# Antibody Fv variants against a bacterial DUF6980 domain-containing protein

The starting design is an antibody Fv modelled against a bacterial DUF6980 domain-containing protein, with its heavy chain making most of the contacts. All structures and outcomes here are computed, and none was measured in an experiment. Residues are numbered sequentially along each chain.

Starting design: VH: QVQLVQSGAEVKKPGASVKVSCKASGYTFTYYPMNWVRQAPRQGLEWMGMILPFLGKTLYAQKFKDRVTMTRDTSTSTVYMELSSLRSEDTAVYYCARLYDFHGPNGEDYWGQGTLVTVSS VL: DIVMTQTPLSLSVTPGQPASISCRSSESLLDFSGANDLYWYLHKPGQPPQLLIYLASNRDSGVPDRFSGSGSGTDFTLKISRVEAEDVGVYYCMQDKDTPYTFGGGTKVEIK

Target: MTDFCCDQMAYDLNQICDMHPDRGDCPDALIARVNGGYGIMIHDGGSSVTTIAFCPWCGTKLPTADISD

Predicted structure:
């Protein structure tokens, strides 16, 4: 059983903006959960995400989406 | 195991303040928002606000914004909710809750036992 | 604020019969990730609210399979396939898509 890898990851994933109630619209929110893994949100008005392999704050290797053979 | 243990029942007069505590154990306190929800007699559930304990950031429902203050003490893993200028309609059971967290690696829902606050003249 | 409207306000159900509760939101509850940020709770007197269904359709751990949730966007339904005596209480839908988080007005379920 795992938890968040660090305080900064937990804070970012749970951060909510007063001005932007939907987290996807909050420019201060950086990380999203995607397909069992994690990514950096591209705040371009869509739902674009660039996947990451390591936590940008603590360096912990992150789970990635299962890639089917 | 996760536990949220709240302070005991309170009786207050109108115009006073009340401060309810919620001590968390069994999980990393700073990782998860803590929410406060109340229920007045014969009424529904009402969300009051939340605190993100890592930096102490708060977000309050507009109805309570001028009267509620939420704080935390990370050294004791405790959150506090203070409601001021009490009225009889503030008589309710107050709950702290760690609500389901879709964003984390696991999502779990935990509630304190509730604290009855009675406001009577 | 997202308004959550539940119907009916109360149900009186013969034991063993099905029950269905509707929750409608004033805005779509579909979030950035494609999940519906809708939850069903059961609140019994003297106890904290108990989560039954998270993200519209997933049963919480330990919740009997006679409970099921469905719906998407603005229209959601909780179904109890066979109501039992222990299911008596007030059911609430709740959204956490946008702050303030809001609950429906509740549906009281009784055994007749």

Heavy-chain CDR-H1 covers target D3, F4, C6, D7 and A10, while CDR-H2 gathers around target Y11 and I16. CDR-H3 meets the target's N-terminus and hydrogen-bonds to its L13, N14 and R33. Light-chain F32 rests against target G24, M41, S47 and V49, and CDR-L3 reaches target I16, P21 and D22. Each mutant is made from and compared with the parent, the best design so far.

## 1. Heavy-chain F54Y + N106D

When it comes to F54Y + N106D, predicted binding stays about where it was. Heavy-chain Y54 keeps the ring contacts with target D7 and Y11. Heavy-chain D106 gives up the contact with target M1 and the hydrogen bond to the T2 backbone, so these appear dispensable. The parent is kept.

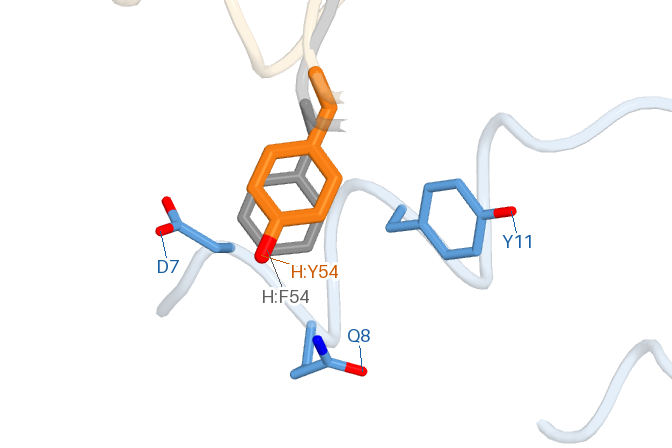
Heavy-chain F54Y beside target D7, Q8 and Y11, with the old side chain gray, the new one orange and target residues blue. Only one of the repeated predictions is pictured each time, with dashes for its possible hydrogen bonds; the text follows the consensus of the predictions, so the two can differ.

## 2. Heavy-chain P105Y

P105Y is expected to leave the Fv binding less tightly. The proline sits against target T2, D3 and F4, whereas the tyrosine cannot be placed reliably. A large ring may not fit here, or the loop may need proline's rigidity. The substitution is dropped.

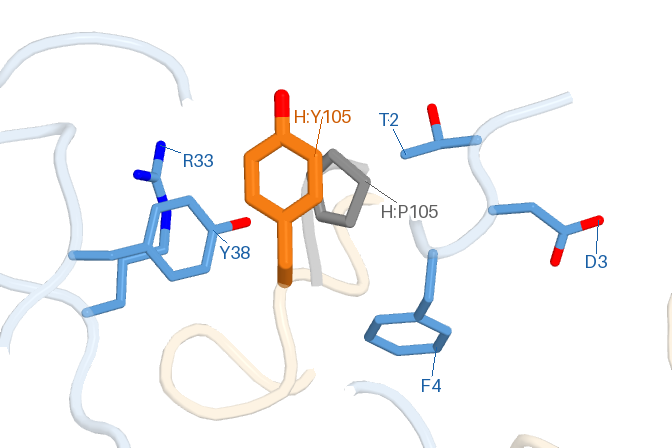
Heavy-chain P105Y with target T2, D3, F4, R33 and Y38.

## 3. Heavy-chain L55K

For L55K, predicted affinity is sharply up. Lysine lies against target Y11 as leucine did and adds a hydrogen bond to target Q8, while heavy-chain L52 gains contact with target N14. Lysine plausibly suits this spot because its hydrocarbon stem can cover the ring while its amine reaches a polar partner. This mutant becomes the parent.

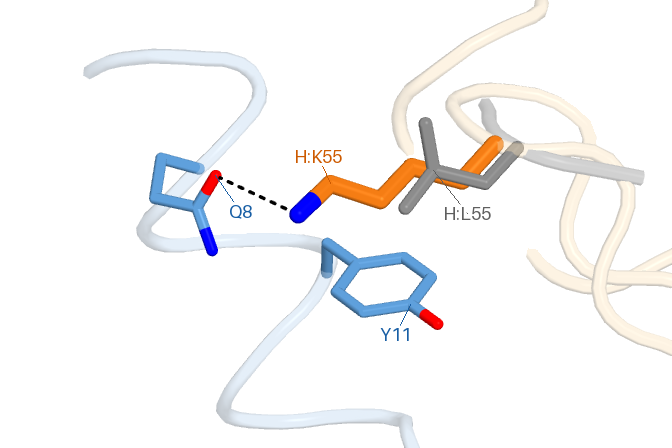
Heavy-chain L55K with target Q8 and Y11.

## 4. Heavy-chain L52I + K57Y

L52I + K57Y is predicted to weaken binding. Heavy-chain I52 touches target Y11, N14 and Q15, just as leucine did. Heavy-chain Y57 keeps the hydrogen bond to the target's I16 backbone but trades the one to Q15 for one to D18, which heavy-chain L59 stops touching. Losing a positive charge near that aspartate may matter, though neither substitution is tested alone. Both are dropped.

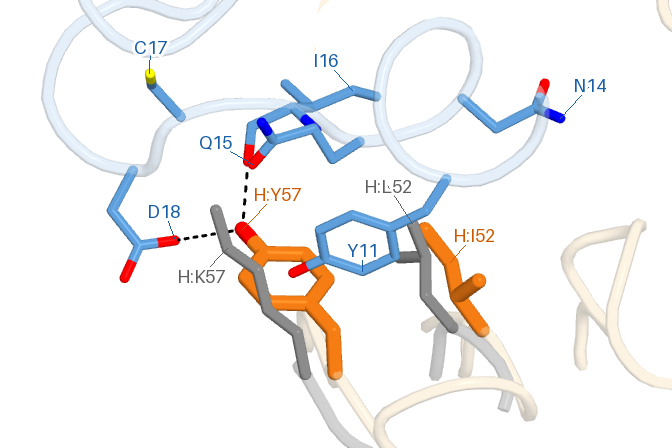
Heavy-chain L52I + K57Y with target Y11 and N14 through D18.

## 5. Heavy-chain K57L + light-chain T99Y

Against the parent, the K57L + T99Y mutant is the weaker predicted binder. Heavy-chain L57 still meets target Y11, but its side chain cannot hydrogen-bond to Q15 or the I16 backbone. Light-chain Y99 contacts target D18 and P21, where threonine touched I16. The lost hydrogen bonds are a plausible cause, although the tyrosine may contribute. The parent stands.

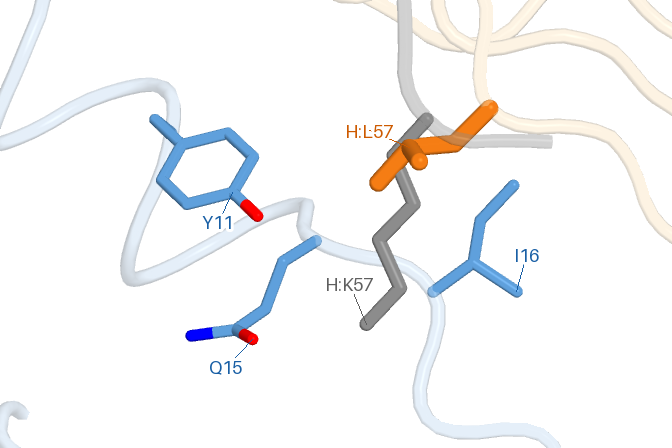
Heavy-chain K57L with target Y11, Q15 and I16.

## 6. Heavy-chain F54Y + K55F

With F54Y + K55F, modelled binding gets worse. Heavy-chain F55 stays against target Y11 but loses the hydrogen bond to Q8, and heavy-chain Y54 retains target D7 while leaving Q8 and Y11. Like the original leucine, phenylalanine has no polar tip, which suggests that covering Y11 is only part of lysine's role. Neither substitution is kept.

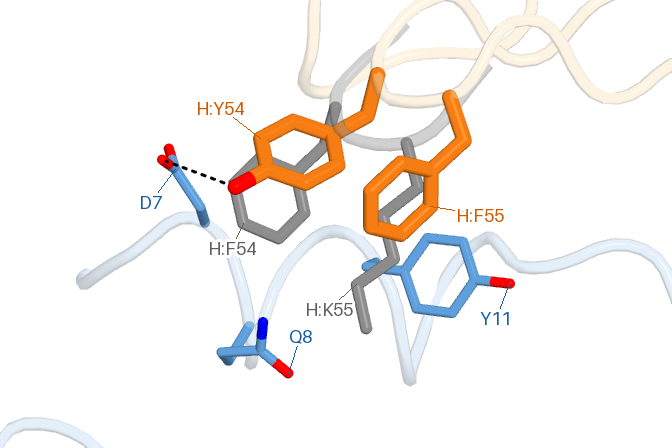
Heavy-chain F54Y + K55F with target D7, Q8 and Y11.

## 7. Heavy-chain T30P + light-chain F32Y

T30P + F32Y is expected to leave binding about as tight. Heavy-chain P30 loses threonine's hydrogen bond to target D7, but heavy-chain Y31 now bonds to that residue. Light-chain Y32 keeps target G24 and M41, exchanges S47 and V49 for R23 and A32, and hydrogen-bonds to the R33 backbone. Gains and losses may cancel, and the parent is unchanged.

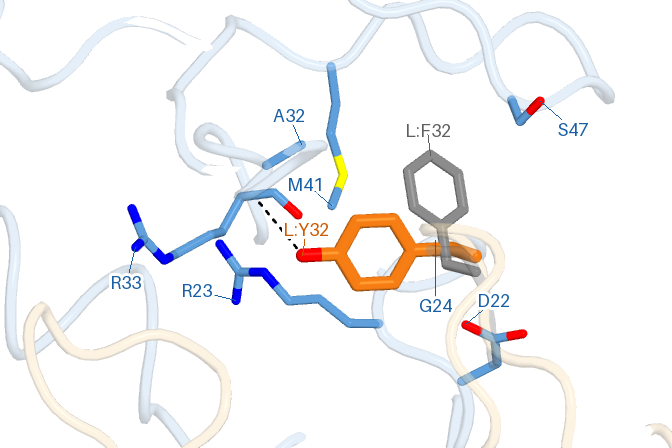
Light-chain F32Y with target R23, G24, A32, R33, M41 and S47.

## 8. Heavy-chain P105L

Predicted affinity is down for P105L. Leucine touches target T2 and D3 as proline does, but heavy-chain H103 loses its hydrogen bond to the target's L13 backbone, and light-chain F32 loses target V49. Together with P105Y, this suggests that proline's compact, rigid ring helps position CDR-H3. Proline stays.

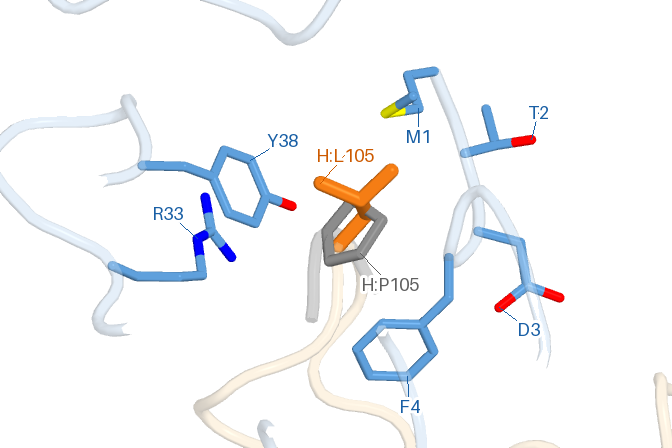
Heavy-chain P105L with target M1 through F4, R33 and Y38.

## 9. Heavy-chain Y31R + N106D

Y31R + N106D is predicted to leave binding essentially unchanged. Heavy-chain R31 preserves tyrosine's contacts with target F4, C6 and A10, forms salt bridges with D3 and D7, and bonds to the F4 backbone. Hydrogen bonds from heavy-chain position 31 to target N14 and from position 106 to target T2 disappear. The new charge pairs bring the double mutant no net gain, so the parent is kept.

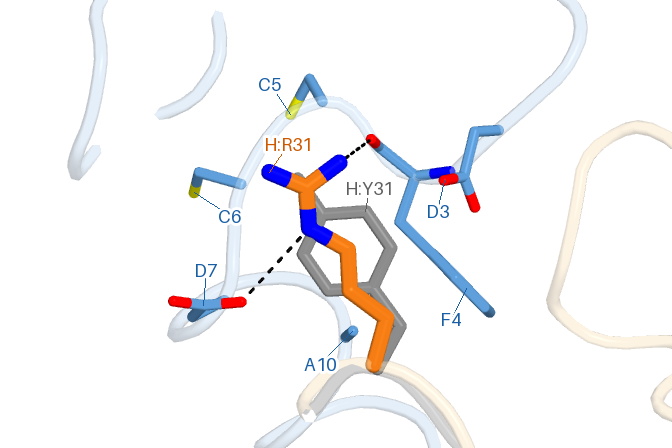
Heavy-chain Y31R with target D3 through D7 and A10.

## 10. Heavy-chain Y31S

Compared with the parent, Y31S binds more weakly in the model. Tyrosine spreads across target D3, F4, C6, D7 and A10, whereas serine offers only a hydrogen bond to D7. It is probably too small to cover this patch, and it is not carried forward.

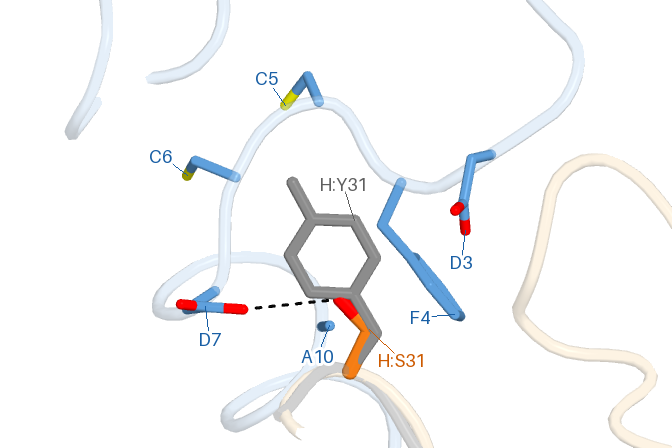
Heavy-chain Y31S with target D3 through D7 and A10.

## 11. Light-chain D98K

As for D98K, computed binding gets better. Aspartate touches only target P21, while lysine also reaches D22. Replacing a negative charge with a positive one beside that acidic residue is a likely reason. Contacts also shift elsewhere, with the backbones of heavy-chain F102 and H103 gaining hydrogen bonds to target R33 and Y38, respectively. This mutant becomes the parent.

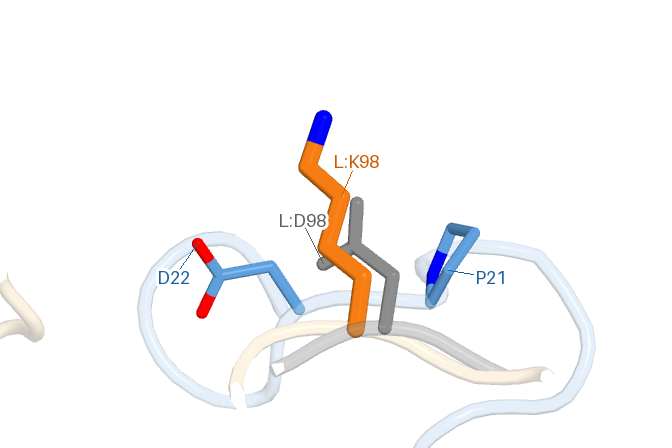
Light-chain D98K with target P21 and D22.

## 12. Heavy-chain F54Y

F54Y alone is expected to leave the Fv binding about as tightly. Either ring contacts target D7, Q8 and Y11, and the hydroxyl finds no new partner. This points to K55F as the likelier cost in mutant 6, although the parents differ. Phenylalanine is retained.

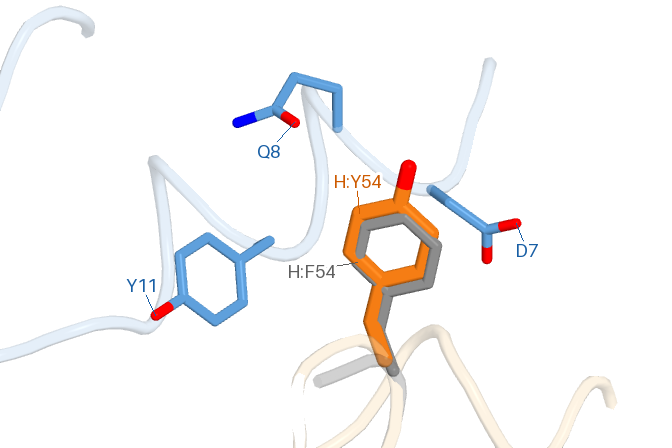
Heavy-chain F54Y with target D7, Q8 and Y11.

## 13. Heavy-chain L59I + F102K

For L59I + F102K, predicted affinity is up. Heavy-chain I59 only grazes target I16, much as leucine grazed I16 and D18. Heavy-chain K102 loses the backbone hydrogen bond that phenylalanine made to target R33, while light-chain S33 gains contact with target V34. These contacts do not explain the improvement, and neither substitution can be credited alone. Both enter the new parent.

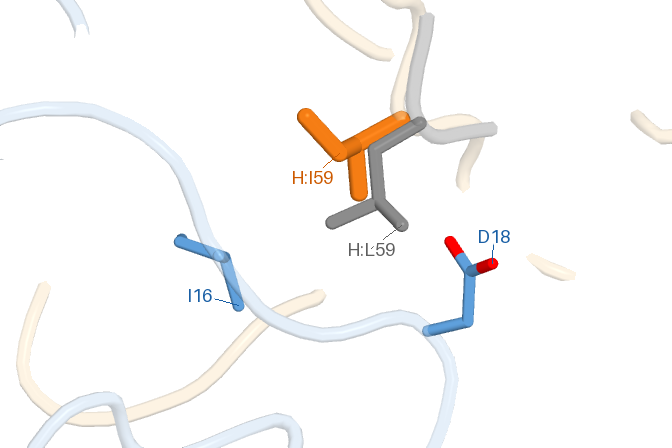
Heavy-chain L59I with target I16 and D18.

## 14. Heavy-chain K102Q

K102Q is predicted to make little difference to binding. Lysine only brushes target R33, whereas glutamine hydrogen-bonds to it through its own backbone. A positive charge here therefore seems unnecessary for the gain in mutant 13. The parent keeps lysine.

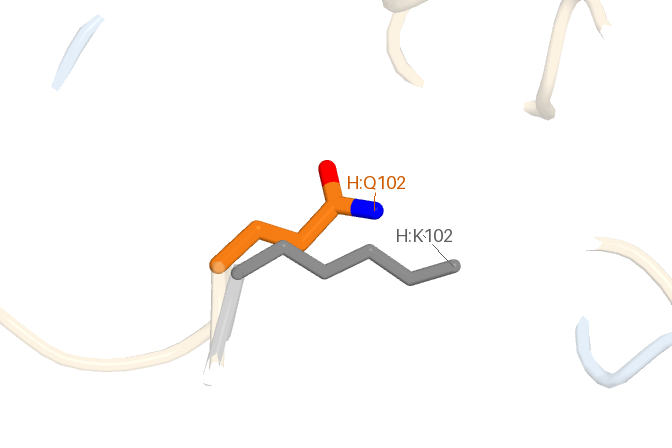
Heavy-chain K102Q, with no target residue near enough to be drawn.

## 15. Heavy-chain Y31F

The Y31F mutant and the parent bind about equally in the model. Both rings cover target D3, F4, C6, D7 and A10, so the hydroxyl appears to add little. Tyrosine stays.

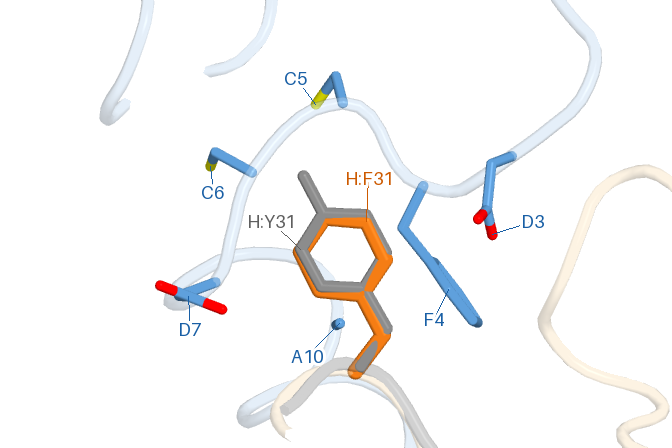
Heavy-chain Y31F with target D3 through D7 and A10.

## 16. Heavy-chain Y31L

With Y31L, predicted binding stays roughly level. Leucine loses target C6 but holds D3, F4, D7 and A10. Alongside the serine, arginine and phenylalanine mutants, this suggests that sufficient bulk matters more here than aromaticity. The parent is kept.

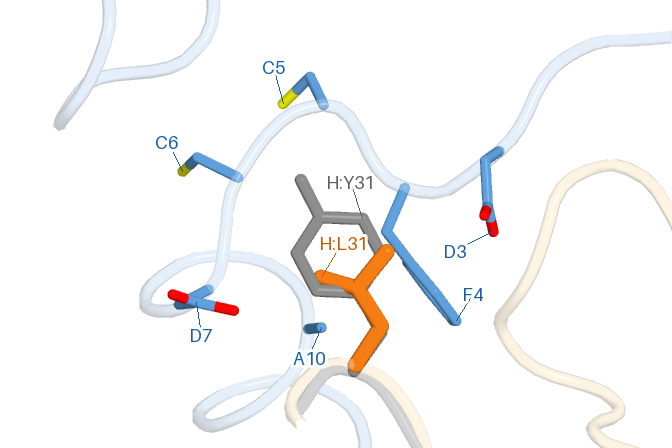
Heavy-chain Y31L with target D3 through D7 and A10.

## The resulting design and what the target wants

The best design carries heavy-chain L55K + L59I + F102K and light-chain D98K. It is predicted to bind far better than the start, and its interface is modelled with confidence.

Final design: VH: QVQLVQSGAEVKKPGASVKVSCKASGYTFTYYPMNWVRQAPRQGLEWMGMILPFKGKTIYAQKFKDRVTMTRDTSTSTVYMELSSLRSEDTAVYYCARLYDKHGPNGEDYWGQGTLVTVSS VL: DIVMTQTPLSLSVTPGQPASISCRSSESLLDFSGANDLYWYLHKPGQPPQLLIYLASNRDSGVPDRFSGSGSGTDFTLKISRVEAEDVGVYYCMQDKKTPYTFGGGTKVEIK

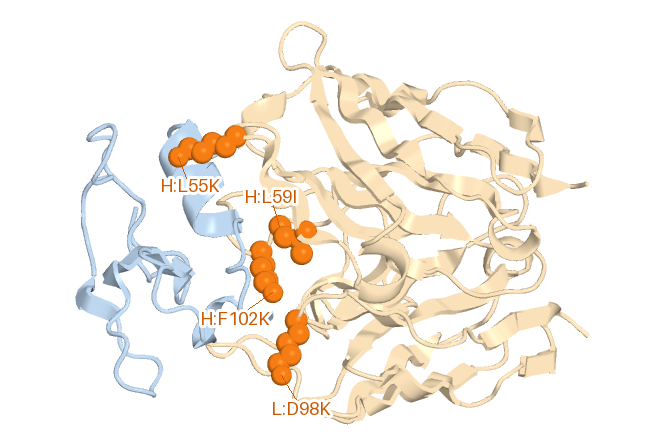
The final complex, with the target pale blue, the Fv pale orange and side chains that differ from the start as orange spheres.

The predictions favor broad coverage of the target's N-terminal patch, from D3 to A10, by a sizeable side chain at heavy-chain position 31. Tyrosine, phenylalanine and leucine all serve, as does arginine in the one pairing tested. Nearby, heavy-chain position 105 fares best as proline.

Around target Y11, they favor lysine at heavy-chain position 55 and accept phenylalanine or tyrosine at 54. That lysine gives the largest predicted gain, although its hydrogen bond to target Q8 is absent from the final model and may not be the whole reason. Toward the target's acidic loop, they favor lysine at light-chain position 98, beside target D22, and probably at heavy-chain position 57, which forms a salt bridge with target D18 in the final model. Heavy-chain I59 and K102 are favored as a pair, with glutamine an equal option at 102.

The predictions argue against serine at heavy-chain position 31, bulky replacements for heavy-chain P105, aspartate at light-chain position 98, and purely hydrophobic side chains at heavy-chain position 55 and, less certainly, 57.